# Reading a nanobody interface with a SnoaL-like protein

The target is a SnoaL-like domain-containing protein from Alphaproteobacteria, and the sequence shown may be just one domain of it.

Target sequence: MACRGSRRGCSPPLAGQTTMPIELPTPIAAYVAANARLDVDGMLASFSADAVLRDNGTAFRGHAEIRRLLEEEVVAASAIFTPDSVRHEDGQVVVEGPAHGDFKGSPIRFTYRFTLGNDAIKAVEITA

Starting nanobody (VHH): QVQLVESGGGSVQAGGSLRLSCAASGSTSILKEMGWFRQAPGKEREGVAALRTKTGRTYYADSVKGRFTVSLDNAKNTVYLQMNSLKPEDTALYYCAAGTERSFYLLEPEMYDYWGQGTQVTVSA

A model of the two together, with the target as the first chain:
């Protein structure tokens, strides 16, 4: 029973390499979870009513325009963003990771720059 | 197999207008994106305008926004580029392109699978 009994040094395959879950502010975590299900209503619920989503320079203002973007560019492509890093920068929450889906060059690494307010997403800028 | 044939190029004075056409034939139902690119002598080919065939959503280079309009006639499998307020710097060989896969950046030439032979647009001062 060499390693039963919790000899932690008995786990050489994990030596020096541990993938840790990132911790996301509540509205961002909710958005990411909804995206994993391709749930447009869930993704939209994380945005304030007057939120602005900027996709590579193009702005989408309010829930109606953001819903159209999510349906036509996210759900239509089955695009799922899997965050692997988070940092706070200049009052923004910067989240990065790959997105996988039915699009050329999948996966692609995206940068999401979130501005939060009142426990909701007020703005996000998405770049790759 | 898809074939693209451009037409409508020519010479025009600055401030003038031209309408380019690109007739697509063959297996056109597989096309997800169509667009217009241009290449001036000594420059890289650059995206001008493009659209998603299913939704009609359009994308424009900053240099042509407000002057150029891309559109698709599904009944004729023909994409158009209406070019207004033409400038000498719009002088280039204009290519039609079509892609079979969705891309995030519709104005990138690497995203396109089929290309026309091009049609020359010349804008004189």
């Amino acid at each position: 029973m060499a390693c039963r009994g919790s000899r932690r040094g008995c786990s050489p395959p994990l030596a020096g390499q541990t993938t840790m879950p990132i911790e996301l502010p509540t509205p961002i975590a909710a958005y990411v979870a909804a995206n994993a299900r391709l749930d447009v209503d869930g993704m939209l619920a994380s945005f304030s009513a007057d939120a602005v989503l900027r996709d590579n320079g193009t702005a989408f203002r309010g829930h109606a325009e953001i819903r159209r973007l999510l349906e036509e560019e996210v759900v239509a492509a089955s695009a799922i963003f899997t965050p692997d890093s988070v940092r706070h920068e200049d009052g923004q929450v910067v989240v990065e990771g790959p997105a996988h889906g039915d699009f050329k060059g999948s996966p692609i690494r995206f940068t999401y720059r979130f501005t939060l307010g009142n426990d909701a997403i007020k703005a996000v800028e998405i770049t790759a | 197999q898809v074939q693209l044939v451009e037409s409508g190029g020519g010479s025009v004075q600055a401030g003038g207008s031209l309408r380019l056409s690109c007739a697509a034939s063959g297996s056109t139902s597989i096309l997800k994106e169509m667009g217009w690119f241009r290449q001036a002598p000594g420059k890289e080919r650059e995206g001008v305008a493009a659209l998603r065939t299913k939704t009609g959503r359009t994308y424009y280079a900053d240099s042509v926004k407000g002057r150029f309009t891309v559109s698709l006639d599904n009944a004729k499998n023909t994409v158009y580029l209406q070019m207004n307020s033409l400038k000498p710097e719009d002088t280039a060989l204009y290519y039609c392109a079509a892609g079979t896969e969705r891309s995030f950046y519709l104005l990138e030439p690497e995203m396109y699978d089929y290309w026309g032979q091009g049609t020359q647009v010349t804008v004189s001062a």

Residues are numbered sequentially along each chain, not by an antibody scheme. The target site combines helical residues (Leu69, Glu72, Glu73, Ala76, Ala77), strand residues (Asp55, Thr58, Phe60, Ile108, Phe110) and loop residues (Asn56, Ala79, Asp102, Phe103, Lys104). The nanobody meets it with CDR2 and CDR3.

All structures and binding outcomes here come from a model, and none has been measured. Each variant is compared with the baseline, the best design up to that point, which is initially the starting nanobody.

## 1. Arg102 to Pro

Changing Arg102 to Pro in CDR3 is predicted to be deleterious, so the baseline stays. The arginine forms a salt bridge with target Glu73, hydrogen-bonds to the backbone of Glu72 and rests against the target's Ala77 and Phe103. Its main chain also pairs with that of target Lys104. The proline variant cannot be placed reliably, so we can only infer that this small, rigid residue fails to replace those interactions.

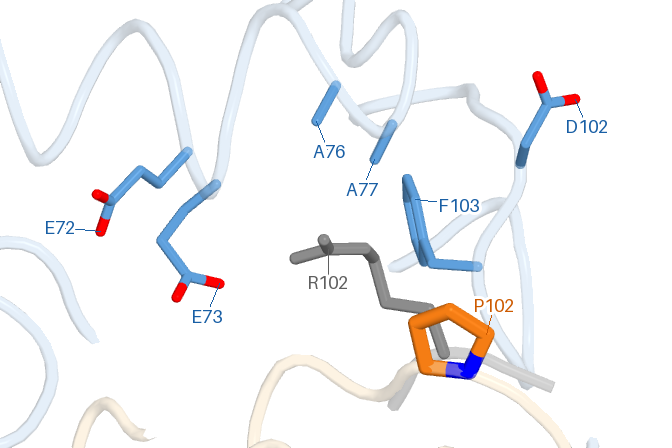
Arg102 to Pro near target Glu72, Glu73, Ala77 and Phe103, with the old side chain gray, the new one orange and target residues blue. These views use one predicted model apiece and draw its polar contacts as dashes; the text follows the consensus of the predictions, so the two can differ.

## 2. Asp113 to Glu

The CDR3 mutation Asp113 to Glu is predicted to be neutral and is not kept. Aspartate forms a salt bridge with target Lys104, whereas the longer glutamate makes no consistent target contact. Binder Tyr105 also leaves target Asn56. Neither interaction seems essential here.

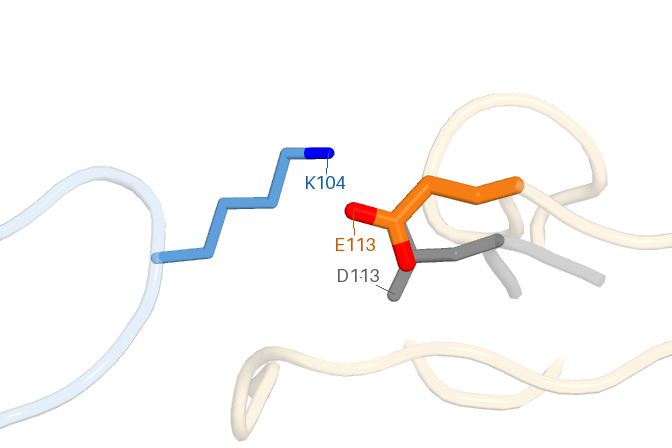
Asp113 to Glu beside target Lys104.

## 3. Arg102 to Ser

With Arg102 changed to Ser, the variant underperforms in silico by a wide margin and is dropped. Again there is no trustworthy bound structure. Serine lacks proline's backbone restrictions, so the likelier shared problem is the loss of a large side chain lying against the target's Ala77 and Phe103.

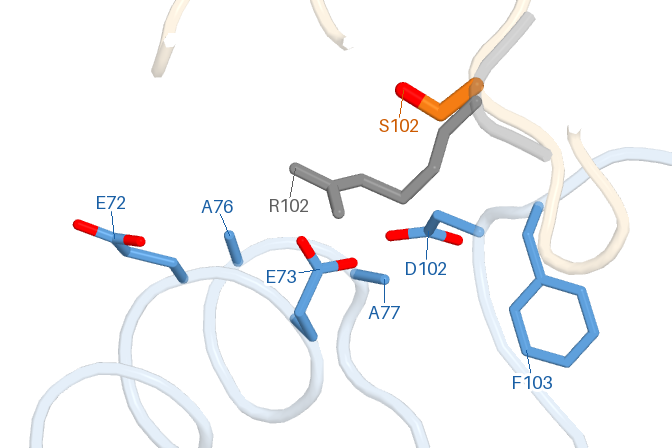
Arg102 to Ser near target Glu72, Glu73, Ala77 and Phe103.

## 4. Arg52 to Lys

Mutating Arg52 to Lys in CDR2 gives a variant that is predicted to bind more tightly, and it becomes the baseline. Both residues touch target Glu73 and form a salt bridge with it, so the differences lie nearby. Binder Arg57 gains a salt bridge and a backbone hydrogen bond to target Asp55. Binder Arg102 shifts its hydrogen bond from the backbone of target Glu72 to that of Ala76, and both it and binder Tyr59 lose their polar links to Glu73. The slimmer lysine may let this crowded group settle more comfortably.

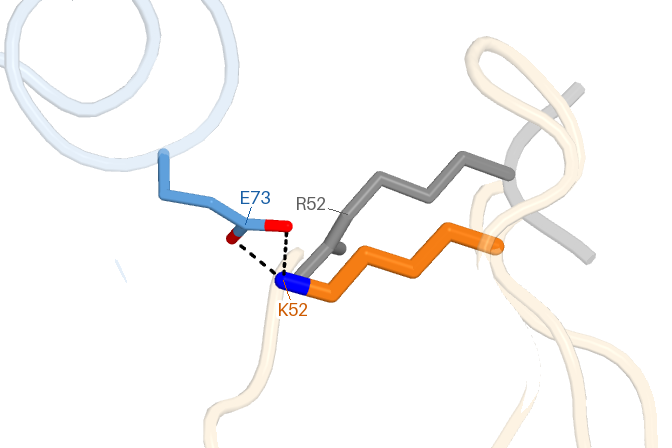
Arg52 to Lys beside target Glu73.

## 5. Glu101 to Ile

Replacing Glu101 with Ile in CDR3 is predicted to weaken binding, and glutamate is retained. In this baseline, it lies against target Lys104 and forms a salt bridge with it. Isoleucine touches the target's Lys104 and Phe103 but cannot pair with a charge, and a backbone hydrogen bond between binder Glu110 and target Lys104 also disappears. The added nonpolar contact apparently does not repay these losses.

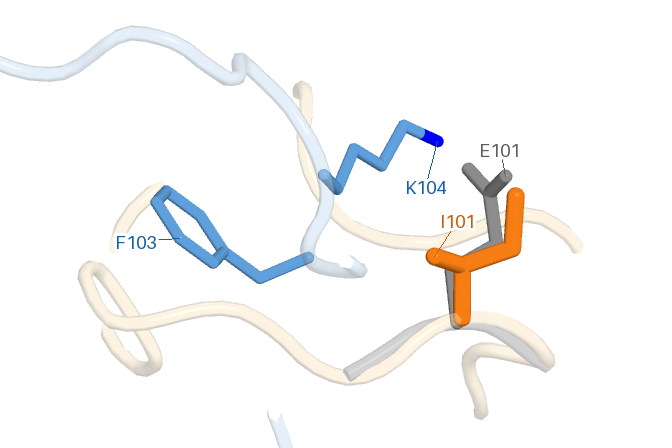
Glu101 to Ile beside target Phe103 and Lys104.

## 6. Tyr59 to Arg

The CDR2 variant Tyr59 to Arg underperforms in silico and is set aside. Tyrosine only grazes target Glu73 at this stage, and arginine only grazes target Asn56. Two backbone hydrogen bonds are lost, from binder Arg57 to target Asp55 and from binder Glu110 to target Lys104. The new charge finds no acidic partner and may unsettle the neighboring Arg57.

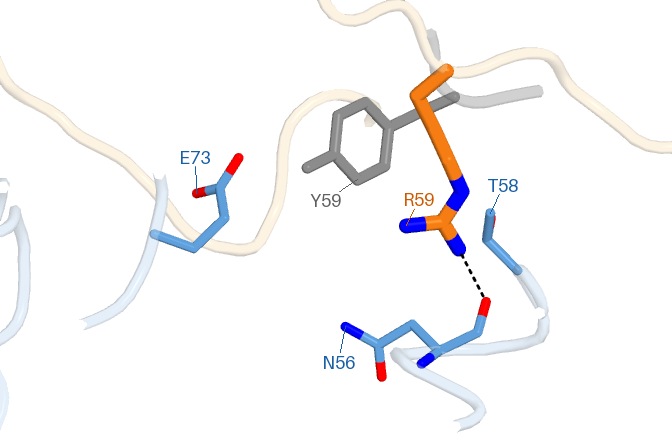
Tyr59 to Arg near target Asn56, Thr58 and Glu73.

## 7. Tyr105 to Asn

Tyr105 to Asn, in CDR3, is predicted to be beneficial and enters the baseline. Tyrosine leans on the target's Ile108 and Ala128, while asparagine just brushes Ile108. Next door, however, binder Phe104 gains contacts with the target's Glu73, Ala77 and Ala79. Removing one ring plausibly lets the adjacent ring seat more fully.

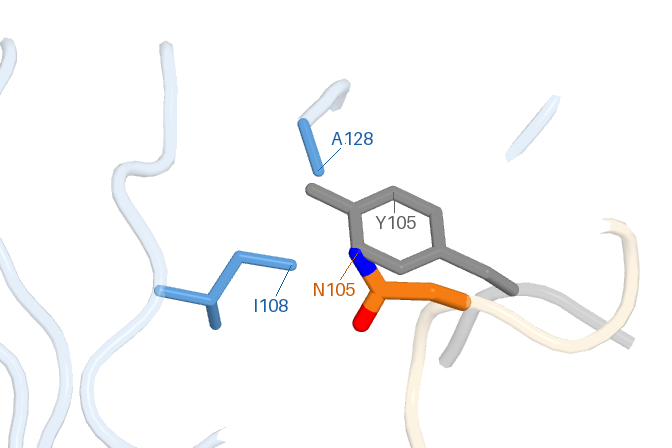
Tyr105 to Asn near target Ile108 and Ala128.

## 8. Tyr112 to Ser

When Tyr112 in CDR3 becomes Ser, the variant is predicted to bind much more weakly, and it is discarded. Both residues make only marginal contact with target Lys104, so the interface contacts do not explain the result. One possibility is that a bulky side chain here supports the shape of CDR3.

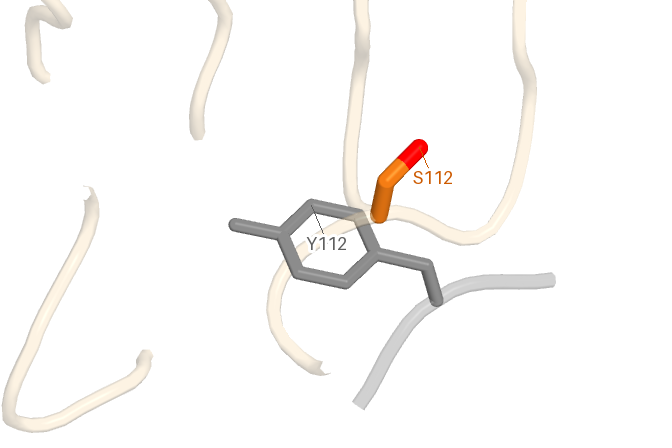
Tyr112 to Ser, with no target residue near enough to be drawn.

## 9. Arg102 to Phe

The Arg102 to Phe variant outperforms the baseline in silico and replaces it. By now, the arginine has no salt bridge to target Glu73. It touches the target's Ala76, Ala77 and Phe103 and hydrogen-bonds to the Ala76 backbone. Phenylalanine instead lies against Glu73 and Ala77, while preserving the main-chain pairing with target Lys104. Binder Tyr59 regains its hydrogen bond to Glu73, though binder Lys52 stops packing against that residue.

Taken with proline and serine, this suggests that position 102 needs enough bulk to cover the helix surface and can do without a positive charge.

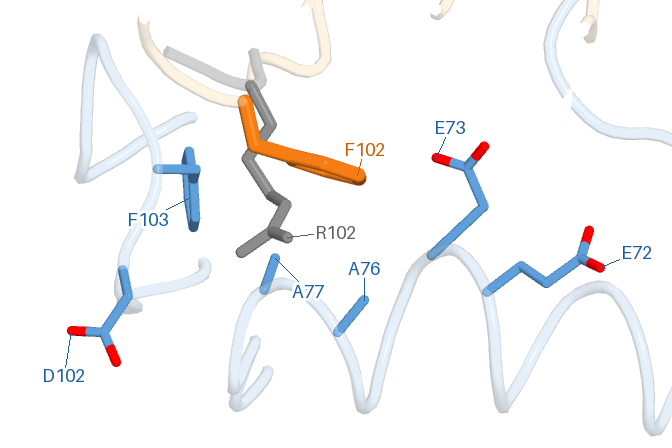
Arg102 to Phe near target Glu73, Ala76, Ala77 and Phe103.

## 10. Met111 to Trp

Changing Met111 to Trp in CDR3 is predicted to be strongly deleterious, so methionine stays. It rests against target Lys104, and tryptophan keeps that contact while also reaching target Gly105. The contacts alone do not account for the drop. A large, rigid indole may fit poorly where a flexible chain can adapt.

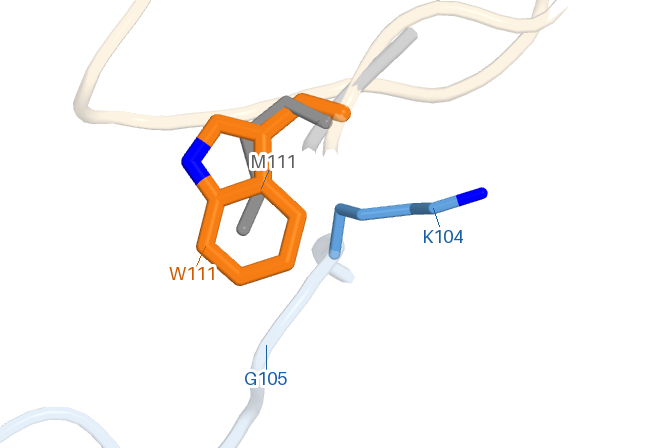
Met111 to Trp beside target Lys104 and Gly105.

## 11. Ser103 to Leu

With Ser103 mutated to Leu in CDR3, the nanobody is predicted to bind more tightly, and this variant is carried forward. Serine scarcely reaches the target's Phe103 and Lys104. Leucine sits firmly against Lys104, whose long hydrocarbon stem can suit a nonpolar partner. Binder Phe102 also gains contact with target Phe103, and binder Met111 gains a backbone hydrogen bond to target Lys104. These gains appear to outweigh the loss of the salt bridge between binder Lys52 and target Glu73.

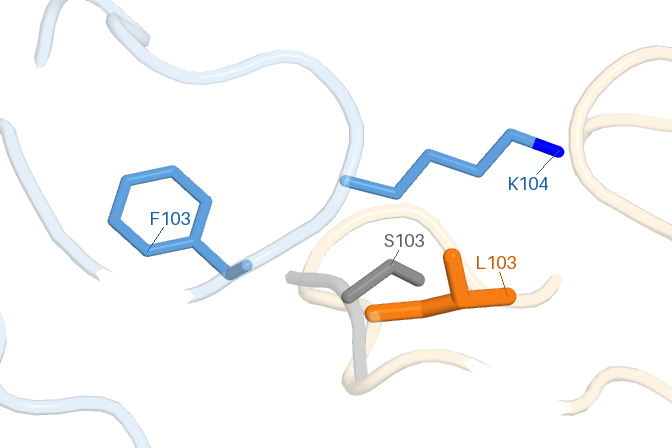
Ser103 to Leu beside target Phe103 and Lys104.

## 12. Glu101 to Asp

Shortening Glu101 to Asp leaves predicted binding essentially unchanged, and the baseline stands. Both acids touch target Lys104, although neither forms a salt bridge in this setting. Given the isoleucine result, a negative charge near that lysine may matter more than side-chain length.

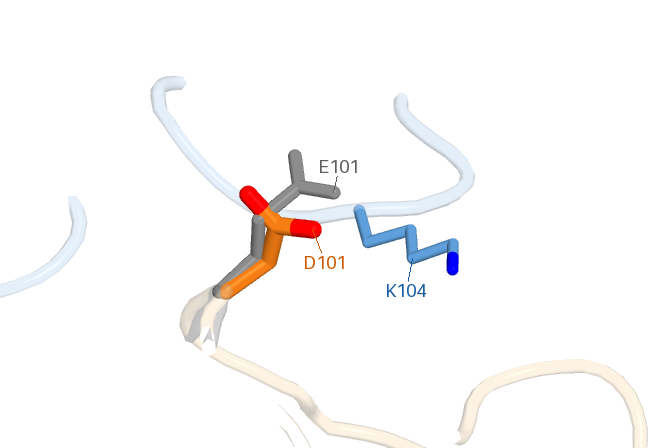
Glu101 to Asp beside target Lys104.

## 13. Tyr112 to Leu

The Tyr112 to Leu variant performs on a par with the baseline in silico and is not adopted. Tyrosine's faint contact with target Lys104 gives way to no persistent contact at all. Since leucine is tolerated where serine was not, hydrophobic bulk probably serves the nanobody's own structure here.

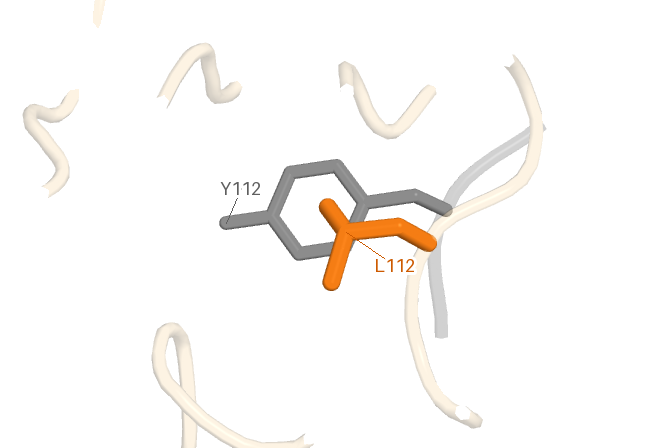
Tyr112 to Leu, with no target residue close enough to appear.

## 14. Thr55 to Ser

In CDR2, Thr55 to Ser is predicted to be neutral, so threonine remains. Either residue nestles against target Glu72, which suggests that threonine's extra methyl group contributes little.

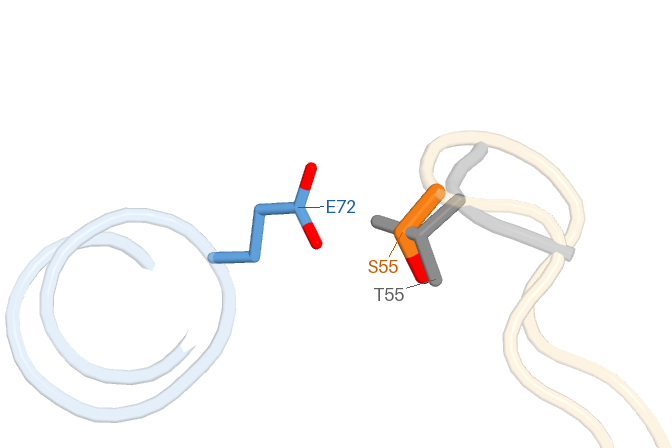
Thr55 to Ser beside target Glu72.

## 15. Leu103 to Gln

Replacing Leu103 with Gln is predicted to be deleterious, and leucine is kept. Glutamine makes only glancing contact with target Lys104, and binder Phe102 loses its contact with target Phe103. The salt bridge from binder Lys52 to target Glu73 returns, but apparently does not compensate. The pattern resembles that with serine, pointing to a preference for a nonpolar side chain here.

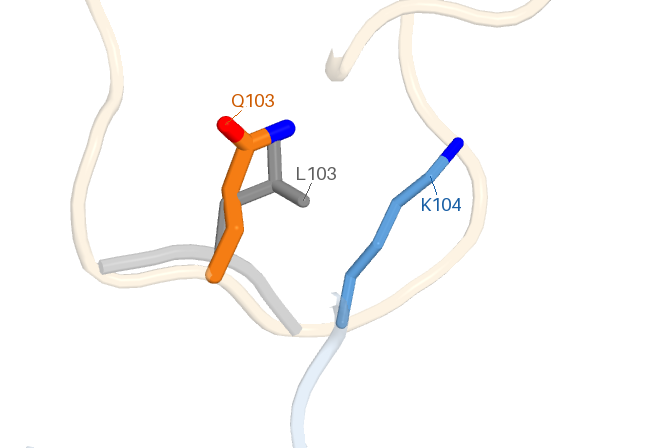
Leu103 to Gln beside target Lys104.

## 16. Arg57 to Thr

The CDR2 variant Arg57 to Thr is predicted to bind more weakly and is not taken forward. Arginine forms salt bridges with the target's Asp55 and Glu73, hydrogen-bonds to the Asp55 backbone and lies against Phe60. Threonine only skims the target's Thr58 and Phe60. Binder Phe104 also loses contact with target Ile108, while binder Glu101 gains a salt bridge to target Lys104. A short, neutral side chain cannot link the two acids, which probably explains the decline.

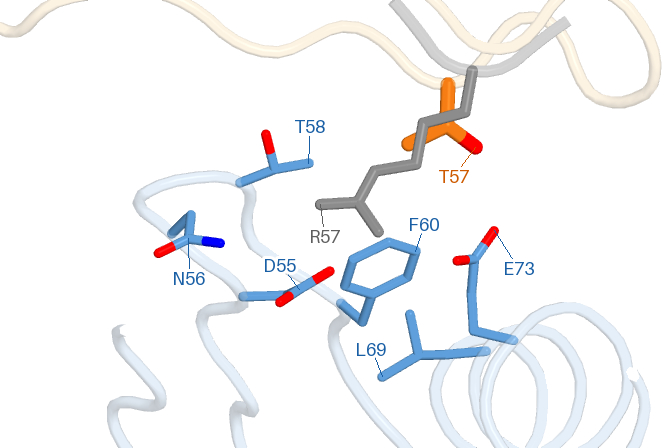
Arg57 to Thr among target Asp55, Thr58, Phe60 and Glu73.

## 17. Glu110 to Leu

Mutating Glu110 to Leu in CDR3 makes no appreciable difference in silico, so the baseline is unchanged. Both residues are at the fringe of target Lys104, consistent with this side chain having little role at the interface.

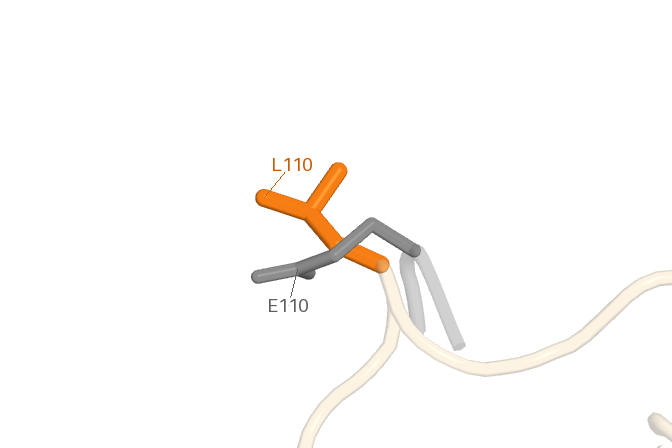
Glu110 to Leu, with no target residue within drawing range.

## The final design and what the target wants

The best design is variant 11, which carries Arg52 to Lys, Tyr105 to Asn, Arg102 to Phe and Ser103 to Leu. It far outperforms the starting nanobody in silico, and its interface is predicted with confidence.

Final nanobody: QVQLVESGGGSVQAGGSLRLSCAASGSTSILKEMGWFRQAPGKEREGVAALKTKTGRTYYADSVKGRFTVSLDNAKNTVYLQMNSLKPEDTALYYCAAGTEFLFNLLEPEMYDYWGQGTQVTVSA

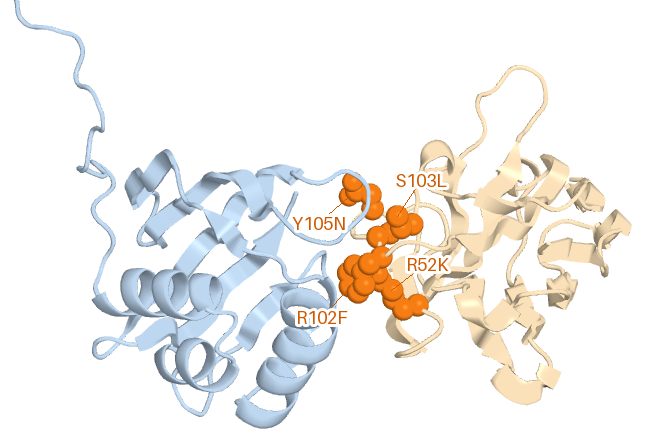
The final complex, with the target pale blue, the binder pale orange and side chains that differ from the start shown as orange spheres.

The predictions favor a hydrophobic stretch at binder positions 102 to 104. Phe102 covers the target's Glu73, Ala77 and Phe103 and pairs its main chain with target Lys104, while Leu103 lies against that lysine. Binder Phe104, never itself mutated, contacts the target's Ala77, Ala79, Phe103, Ile108 and Phe110, and seems to benefit from a smaller neighbor at 105.

In CDR2, the predictions favor a long, positive side chain at 57 to bridge target Asp55 and Glu73, tyrosine at 59 to hydrogen-bond to Glu73, and lysine over arginine at 52. Around target Lys104, they favor an acid at binder position 101 and methionine over tryptophan at 111. Position 112 appears to need hydrophobic bulk despite its minimal target contact, while 55, 110 and 113 tolerate the substitutions tried.

The changes predicted to be worth avoiding are proline or serine at binder position 102, polar residues at 103, isoleucine at 101, threonine at 57, arginine at 59, tryptophan at 111 and serine at 112.